Nanobody design against a Chloroflexota GIY-YIG protein

The target is a GIY-YIG domain-containing protein from an unclassified Chloroflexota bacterium, possibly just one domain of it.

Target sequence: MTFYIYILLCADETYYTGLTSDLTRRLREHTSGKDHRAFTYSRRPVKLVWFEEIGDKETARLREKQVKNMRREKKEALAQNGKDSLEDALKSLDKGQRFKESRGNSG

Starting nanobody: QVQLVESGGGLVQPGGSLRLSCAASGFTFSIFAMGWFRQDPGKEREFVAALDSNGRSTAYADSVKGRFTISRDNAKNTLYLQMNNPKPEDTAVYYCARGRGNAFYIPRELFNYWGQGTQVTVSS

Modelled complex:
């Protein structure tokens, strides 16, 4: 099972760190405002600036904690090449390439 | 499943040129960082070059700067290494590698899928 740790850059310039098994669905939830309790809800629009694929849930939980606790300067260094719009990232994920949860479980 | 298939290796003379290709399948190529590594028998894999998912940021080992160029064609799901002015010390098996995310960082632990390799031999 594949997991993703990701960083969004919010409209107020804060960084949000998340963990999901379905990156495409979770990015759409952040964008659409479906999750009214999300940290990002009042901070939309958001940009996907970084992600990391991890194949193990326990490792992913530990990695999420590490990334979430990083100083801002470190998060900015991670994100330097990932400032494409969230719309472009979603288009790339939706092209029917390998995200098994997206193919079978995105919904 | 993730597959990375290198091609283009072979024998080249010093001062010549060679272009390696890596055909990628089984994942969304355009959102992952990619890299080239090389290895002599009995030694650790050595970083050669890497670039981010959109090809805007690159890094090279000092030993290949100015001679090798990494590039990608996201529409063709292909990674390239242009090897100009190769030297005998560039002789190695060259491996294509996929990063864990959209950006690259050295060391090698940040690349989680590898091809089978292609042999490059620079005659002396």
């Amino acid at each position: 099972m594949t997991f993703y740790i990701y960083i969004l850059l919010c409209a107020d310039e804060t960084y949000y760190t998340g963990l999901t098994s379905d990156l495409t669905r979770r990015l759409r939830e952040h964008t659409s405002g479906k999750d009214h309790r999300a940290f990002t809800y009042s901070r939309r629009p958001v940009k996907l600036v970084w992600f990391e694929e991890i194949g193990d849930k326990e490792t992913a939980r530990l990695r999420e904690k590490q990334v979430k606790n990083m100083r801002r300067e470190k998060k900015e260094a991670l994100a330097q090449n990932g400032k494409d719009s969230l719309e472009d990232a979603l288009k790339s994920l939706d092209k029917g390439q390998r995200f098994k949860e997206s193919r079978g479980n995105s919904g | 499943q993730v597959q990375l298939v290198e091609s283009g290796g072979g024998l080249v003379q010093p001062g010549g040129s060679l272009r390696l290709s890596c055909a990628a399948s089984g994942f969304t190529f355009s959102i992952f960082a990619m890299g080239w590594f090389r290895q002599d028998p009995g030694k650790e894999r050595e970083f050669v070059a890497a670039l981010d998912s959109n090809g805007r940021s690159t890094a090279y080992a000092d030993s290949v700067k100015g001679r090798f160029t990494i590039s990608r064609d996201n529409a063709k799901n292909t990674l390239y290494l242009q090897m100009n002015n190769p030297k005998p010390e560039d002789t190695a098996v060259y491996y294509c590698a996929r990063g864990r995310g959209n950006a690259f960082y050295i060391p090698r632990e940040l690349f989680n899928y590898w091809g089978q390799g292609t042999q490059v031999t620079v005659s002396s």

The site combines an exposed strand, W50 to I54, with a helical region that includes L78, N81, D84, S85, A89, S92 and L93. Every structure and outcome here comes from computation, and none from measurement.

Each trial mutates the template, meaning the best design so far. Mutations always belong to the binder, and the residues they contact belong to the target. Numbering is sequential along each chain, with no antibody scheme.

Trial 1. D52S and N54G in CDR2 come with N102V in CDR3. D52 rests against the target's N81, N54 grazes N81 and D84, and N102 lies on W50 and F51, hydrogen-bonding to the V49 and F51 backbone. The variant comes out behind in the prediction, with no reliable placement. Valine cannot make side-chain hydrogen bonds, which may contribute.

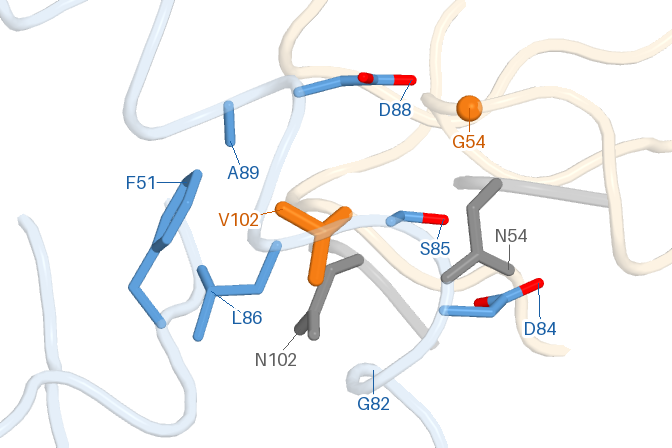
N102V and N54G near target F51, S85 and L86, with old side chains gray, new ones orange and target residues blue. Here and below, any dashes link polar atoms that lie close in one sampled model; the text follows the consensus of the predictions, so the two can differ.

Trial 2. R100G, N102V and N112A all fall in CDR3. R100 leans on the target's E52 and pairs backbones with E53, N102 bonds to the strand, and N112 brushes E53. Predicted binding is reduced, and the docking is uncertain. Stripping polar side chains from along the strand could loosen the loop's hold.

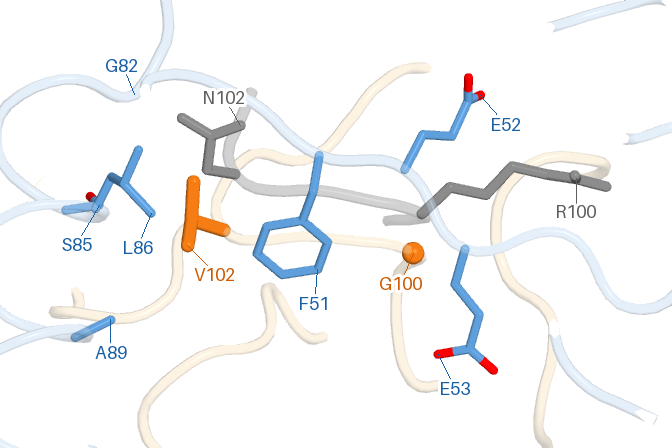
N102V and R100G beside target F51, E52 and E53.

Trial 3. F27Y and F29L alter CDR1 residues without lasting target contacts, while N102R replaces the strand-bonding asparagine. This scores below the template, and the model cannot settle on a complex. Arginine may be too long for the space beside the target's F51, though the CDR1 mutations could also disturb their own loop.

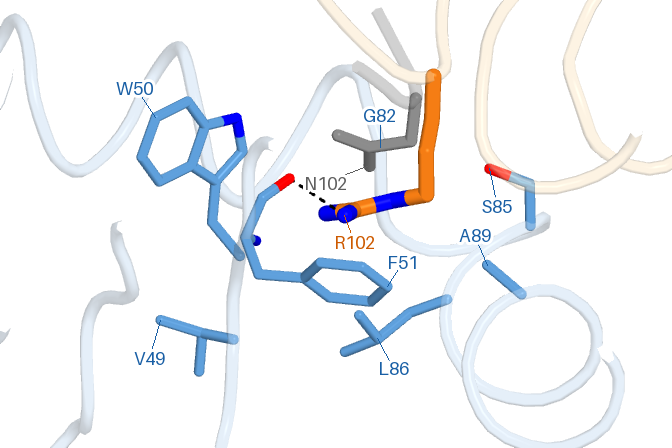
N102R beside target V49, W50 and F51.

Trial 4. D52S, R100G, F104N and N112S are combined. D52 meets the target's N81, R100 meets E52 and E53, N112 skims E53, and F104 has no regular partner. The set is computed to be unfavorable. No dependable structure emerges to show which substitution matters.

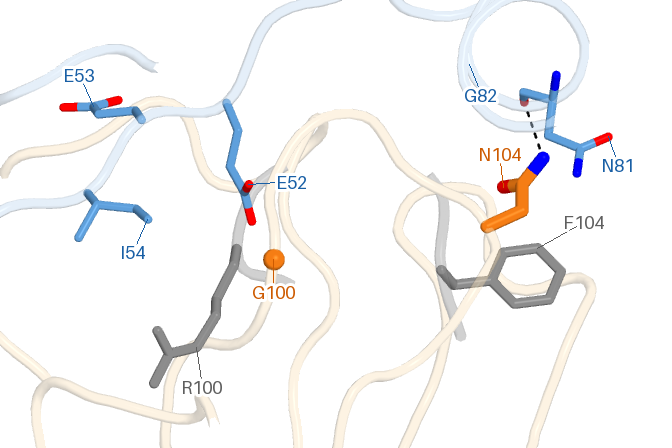
R100G and F104N with target E52, E53 and N81.

Trial 5. G26D, D52I, R98H and Y113F span the three loops. G26 makes no stable contact, D52 touches the target's N81, R98 forms a salt bridge with E53, and Y113 just reaches E53. The mutant falls behind in the prediction and lacks a trustworthy binding mode. Histidine, shorter and mostly neutral, is probably a poor substitute in the salt bridge.

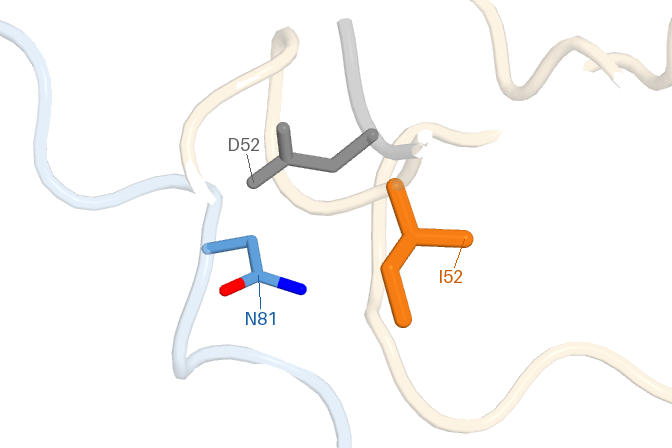
D52I beside target N81, with the variant overlaid on the template's pose.

Trial 6. R98K, N102S and Y113M change the salt bridge to the target's E53, the side chain bonded to V49 and F51, and a marginal E53 contact. Predicted binding is reduced, with the nanobody's position unresolved. Lysine keeps the charge and serine stays polar, so reach and geometry may matter as well.

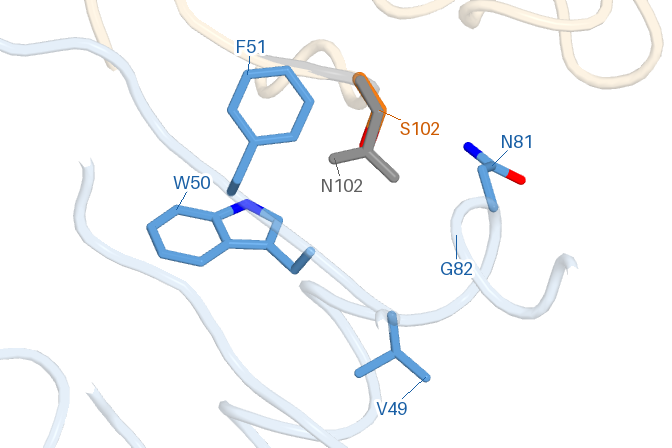
N102S near target V49, W50 and F51, overlaid on the template's pose.

Trial 7. D52S, R100V and N102V replace residues touching the target's N81, its E52 and E53, and its V49 to F51, respectively. The design scores below the template and docks unconvincingly. Valine suits strands in general, but here it removes polar groups beside an acidic stretch and its exposed backbone, a possible cost.

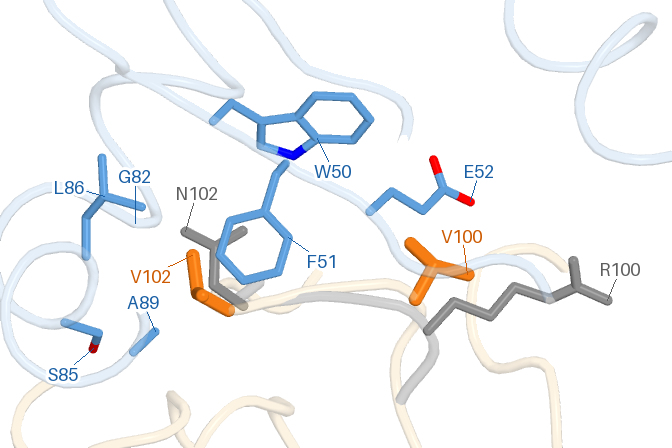
N102V and R100V against target W50, F51 and E52.

Trial 8. F27L and F104I change residues with no consistent contact, while R98K and R100Y change the arginines facing the target's E52 and E53. The combination is computed to be unfavorable. No well-defined complex is found, so weakened charge pairing is only a guess.

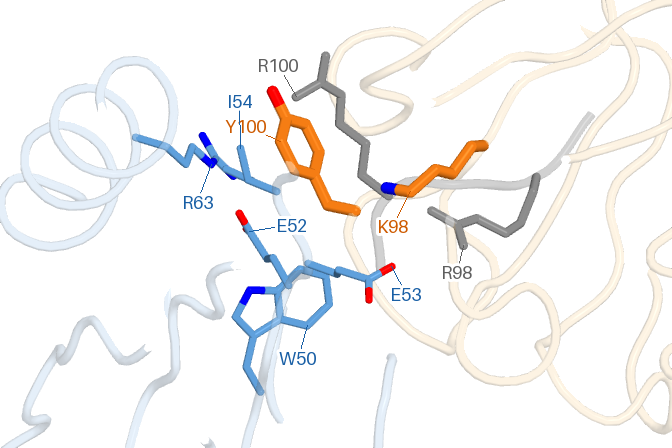
R100Y and R98K near target E52, E53 and R63.

Trial 9. T28I in CDR1 joins Y105D and L110N in CDR3. T28 sits against the target's S92, Y105 sits against L78, and L110 has no steady partner. Predicted binding is greatly improved, and this becomes the template. I28 now lies against the target's R98 and F99, D105 only brushes L78, and N110 grazes E52. The binder's S53 and N112 gain hydrogen bonds to the target's S85 and E53, respectively. Added nonpolar packing and a better-seated CDR3 are both plausible causes.

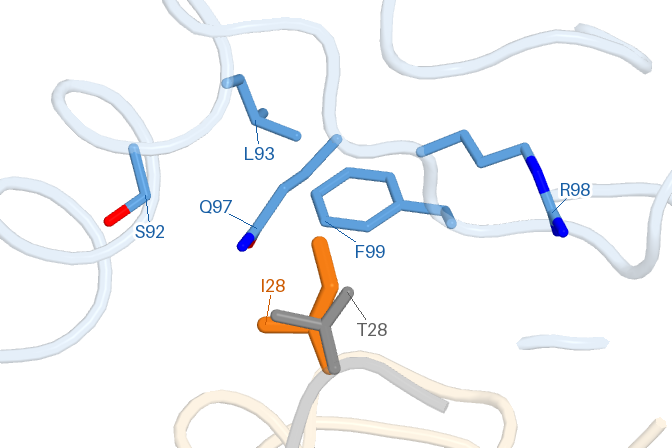
T28I with target S92, R98 and F99.

Trial 10. I31V, N54G and N102T each shrink or reshape a contact residue. I31 nestles among the target's F51, L86, A89 and F99. N54 touches S85 and bonds to the N81 backbone, while N102 touches W50, F51 and L86 and bonds to the F51 backbone. The variant comes out far behind in the prediction, without a credible placement. Losing both asparagines may release the helix and strand together.

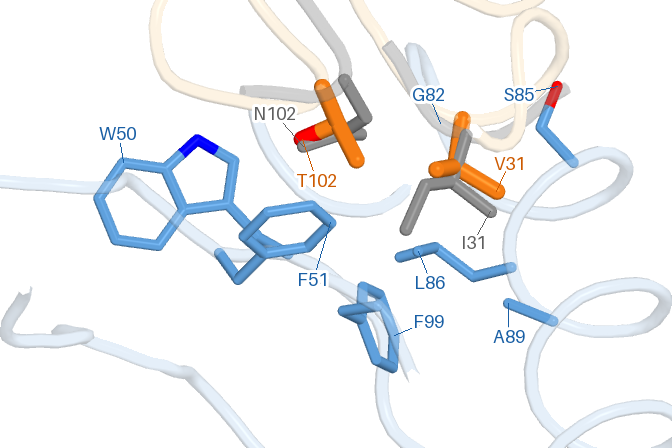
N102T and I31V near target W50, F51, L86 and F99.

Trial 11. F32L, S53A and N112I are tried together. F32 rests on the target's F51, S53 hydrogen-bonds to S85, and N112 hydrogen-bonds to E53. The result scores below the template. L32 keeps the F51 contact, but A53 and I112 hardly reach their partners. Neither side chain can hydrogen-bond, which likely explains the decline.

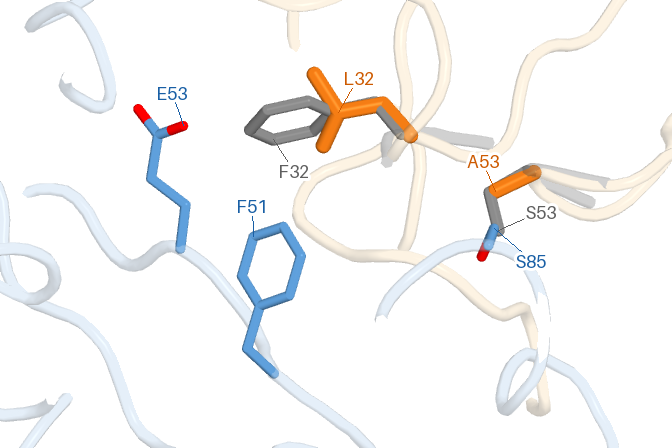
F32L and S53A with target F51, E53 and S85.

Trial 12. I28T restores the starting threonine, alongside I31V, R100G and F104P. I28 contacts the target's R98 and F99, I31 fills the patch around F51, R100 pairs backbones with E53, and F104 has no regular contact. The set is computed to be strongly favorable and becomes the template. The nanobody shifts, with T28 returning to S92 and V31 meeting F51, S92 and L93. G100 keeps the backbone pairing, and the P104 backbone bonds to N81. Binder S30 gains a hydrogen bond to S92, and N102 gains bonds to S85 and the G82 backbone. Binder F32, S53 and N102 give up contacts with F51, S85 and W50, respectively. Glycine and proline may reshape CDR3 to fit between strand and helix. R100G also appears in unfavorable trials 2 and 4, so any benefit seems to depend on context.

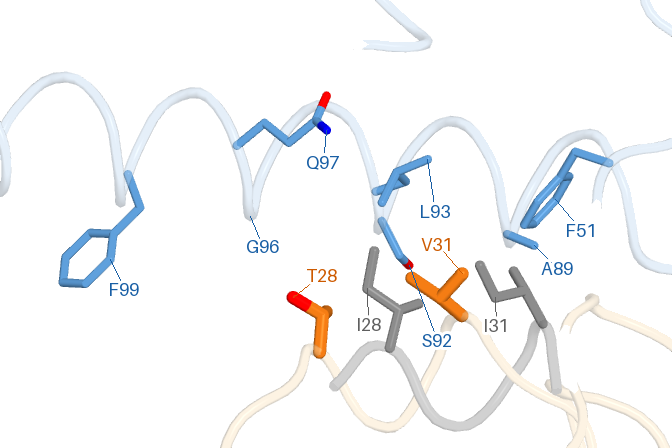
I31V and I28T near target F51, S92, L93 and F99.

Trial 13. The mutations are F32A, G100H, A103T and Y113R. F32 leans on the target's E53, G100 pairs backbones with E53, A103 touches N81, and Y113 skims E53 and G55. Predicted binding is sharply reduced. A32 and R113 lose touch with the target, H100 bonds to E52 and presses on R63, and T103 meets N81 and G82. Binder T28 moves from S92 to bond with E53, and V31 trades S92 and L93 for A89. Lost packing at position 32 and added bulk in CDR3 may outweigh the new contacts.

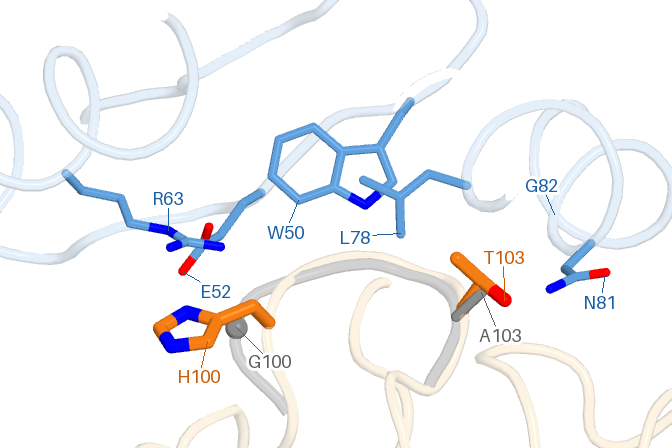
G100H and A103T near target E52, R63 and N81, with the old binder overlaid on the new pose.

Trial 14. F32M and A33G in CDR1 accompany P107E in CDR3. Only F32 has a steady contact, with the target's E53. This design comes out ahead in the prediction and is the new template. M32 lies across E52 and E53, G33 remains out of contact, and E107 forms a salt bridge with K74. Binder T28 and V31 leave S92 for E53, and binder R98 loses its salt bridge. The new charge pair and methionine's flexible fit are likely contributors, though neither is tested alone.

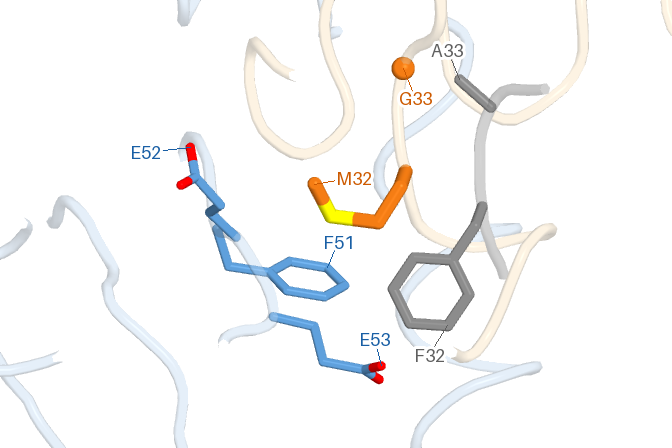
F32M and A33G beside target F51, E52 and E53.

Trial 15. D52S, R56L and R98M each remove a charge. D52 rests on the target's S85, R56 is at the fringe of D84 and D88, and R98 hydrogen-bonds to the E53 backbone. The variant scores far below the template, and its placement is unreliable. Methionine cannot donate that hydrogen bond, and losing both arginines may weaken attraction to this acidic surface.

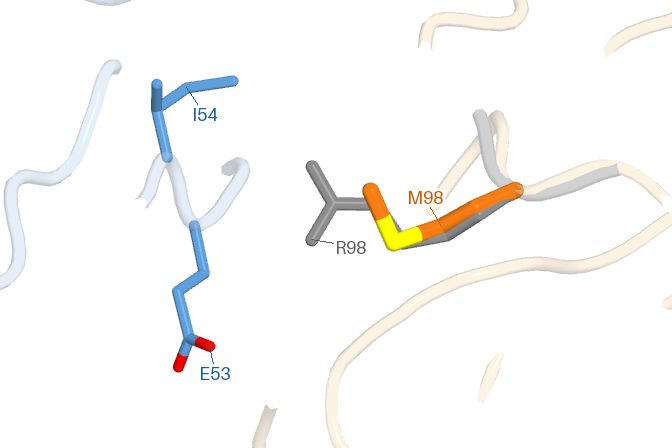
R98M beside target E53 and I54, overlaid on the template's pose.

Trial 16. S30Q, N54Y and N102V touch all three loops. S30 grazes the target's A89 and S92, and N54 lies on S85 while bonding to D88 and the D84 backbone. N102 rests on W50 and bonds to F51, G82 and S85. Predicted binding is essentially unchanged, and the template stays. Q30 bonds to S92, while Y54 spreads over S85, D88 and A89 and still hydrogen-bonds to the helix. V102 packs against W50 and F51, keeping the backbone pairing with F51 but losing the helix bonds. Binder R56 gains a hold on D84, and G101 loses its bond to E52. The new contacts may offset the losses, so N102 appears replaceable in this setting.

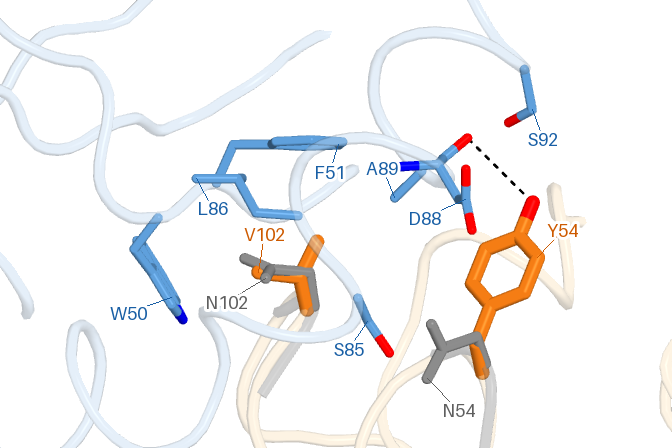
N102V and N54Y with target W50, F51, S85 and D88.

Trial 17. S53E, A103G and P104R are combined. S53 lightly touches the target's S85 and A89, A103 rests on L78, and P104 rests on N81. The set is computed to be strongly unfavorable. The binder's new E53 bonds to S85 and packs against A89, G103 loses L78, and R104 pairs backbones with N81. Binder R98 gains a salt bridge to E52, and M32 and N102 gain packing on F51. However, V31 leaves the target's E53, and N54 lets go of D84 and S85. Glutamate may crowd CDR2, while adding glycine and removing proline probably loosens CDR3.

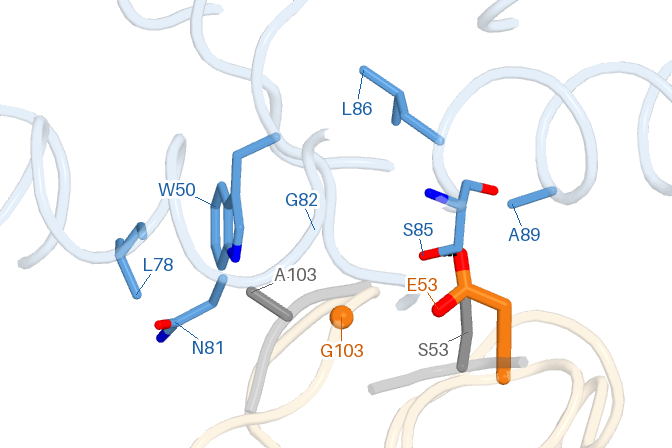
S53E and A103G near target L78, N81, S85 and A89.

Trial 18. S30N, D52N and A103E come with D105Y, a return to the starting tyrosine. S30 skims the target's A89 and S92, D52 touches S85, A103 touches L78, and D105 forms a salt bridge with K74. The mutant lands far behind in the prediction, with no convincing complex. Tyrosine cannot keep the salt bridge, and glutamate is likely a poor neighbor for nonpolar L78.

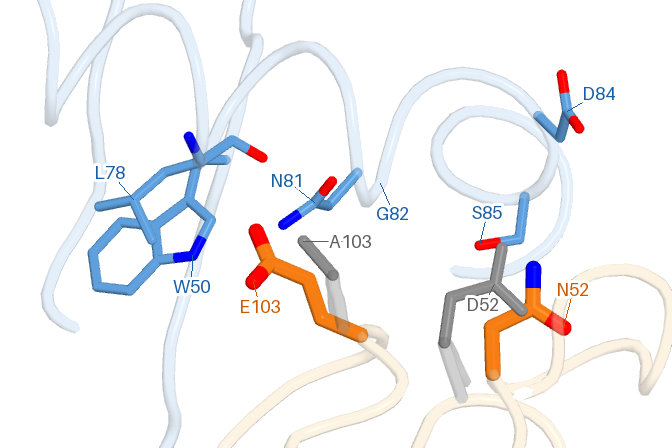
A103E and D52N near target L78, N81 and S85.

The best design overall comes from trial 14 and scores far above the start, with a confidently predicted interface. It carries I31V, F32M, A33G, R100G, F104P, Y105D, P107E and L110N.

Final sequence: QVQLVESGGGLVQPGGSLRLSCAASGFTFSVMGMGWFRQDPGKEREFVAALDSNGRSTAYADSVKGRFTISRDNAKNTLYLQMNNPKPEDTAVYYCARGGGNAPDIERENFNYWGQGTQVTVSS

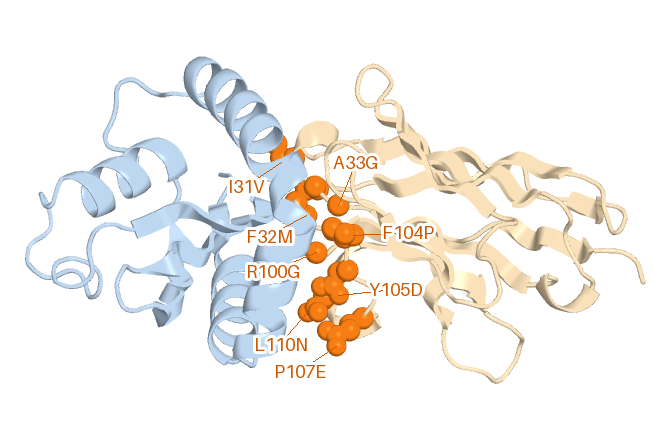
The final complex, with the target pale blue, the binder pale orange and side chains that differ from the start as orange spheres.

The predictions favor a binder that holds both the target's strand and the neighboring helices. Along the strand, binder G100 to N102 supply backbone hydrogen bonds, while T28, R98 and N112 bond to the target's E52 and E53. Nonpolar side chains suit position 31, against F51, A89 and L93, and position 32, across E52 and E53. Asparagine at 102 links strand to helix, although valine is tolerated alongside S30Q and N54Y.

On the helical side, the favored design has compact A103 and P104 against the target's L78 and N81, acidic D105 and E107 facing K74, and polar N110 at R63. CDR2 follows the N81 to D88 stretch with D52 and hydrogen-bonding residues at 54 and 57.

The predictions argue against replacing binder D52 or R98, cutting position 32 down to alanine, adding bulk at 100 or 103, and removing hydrogen bonds without compensation. Every trial changes several residues at once, so these preferences are inferred from combinations.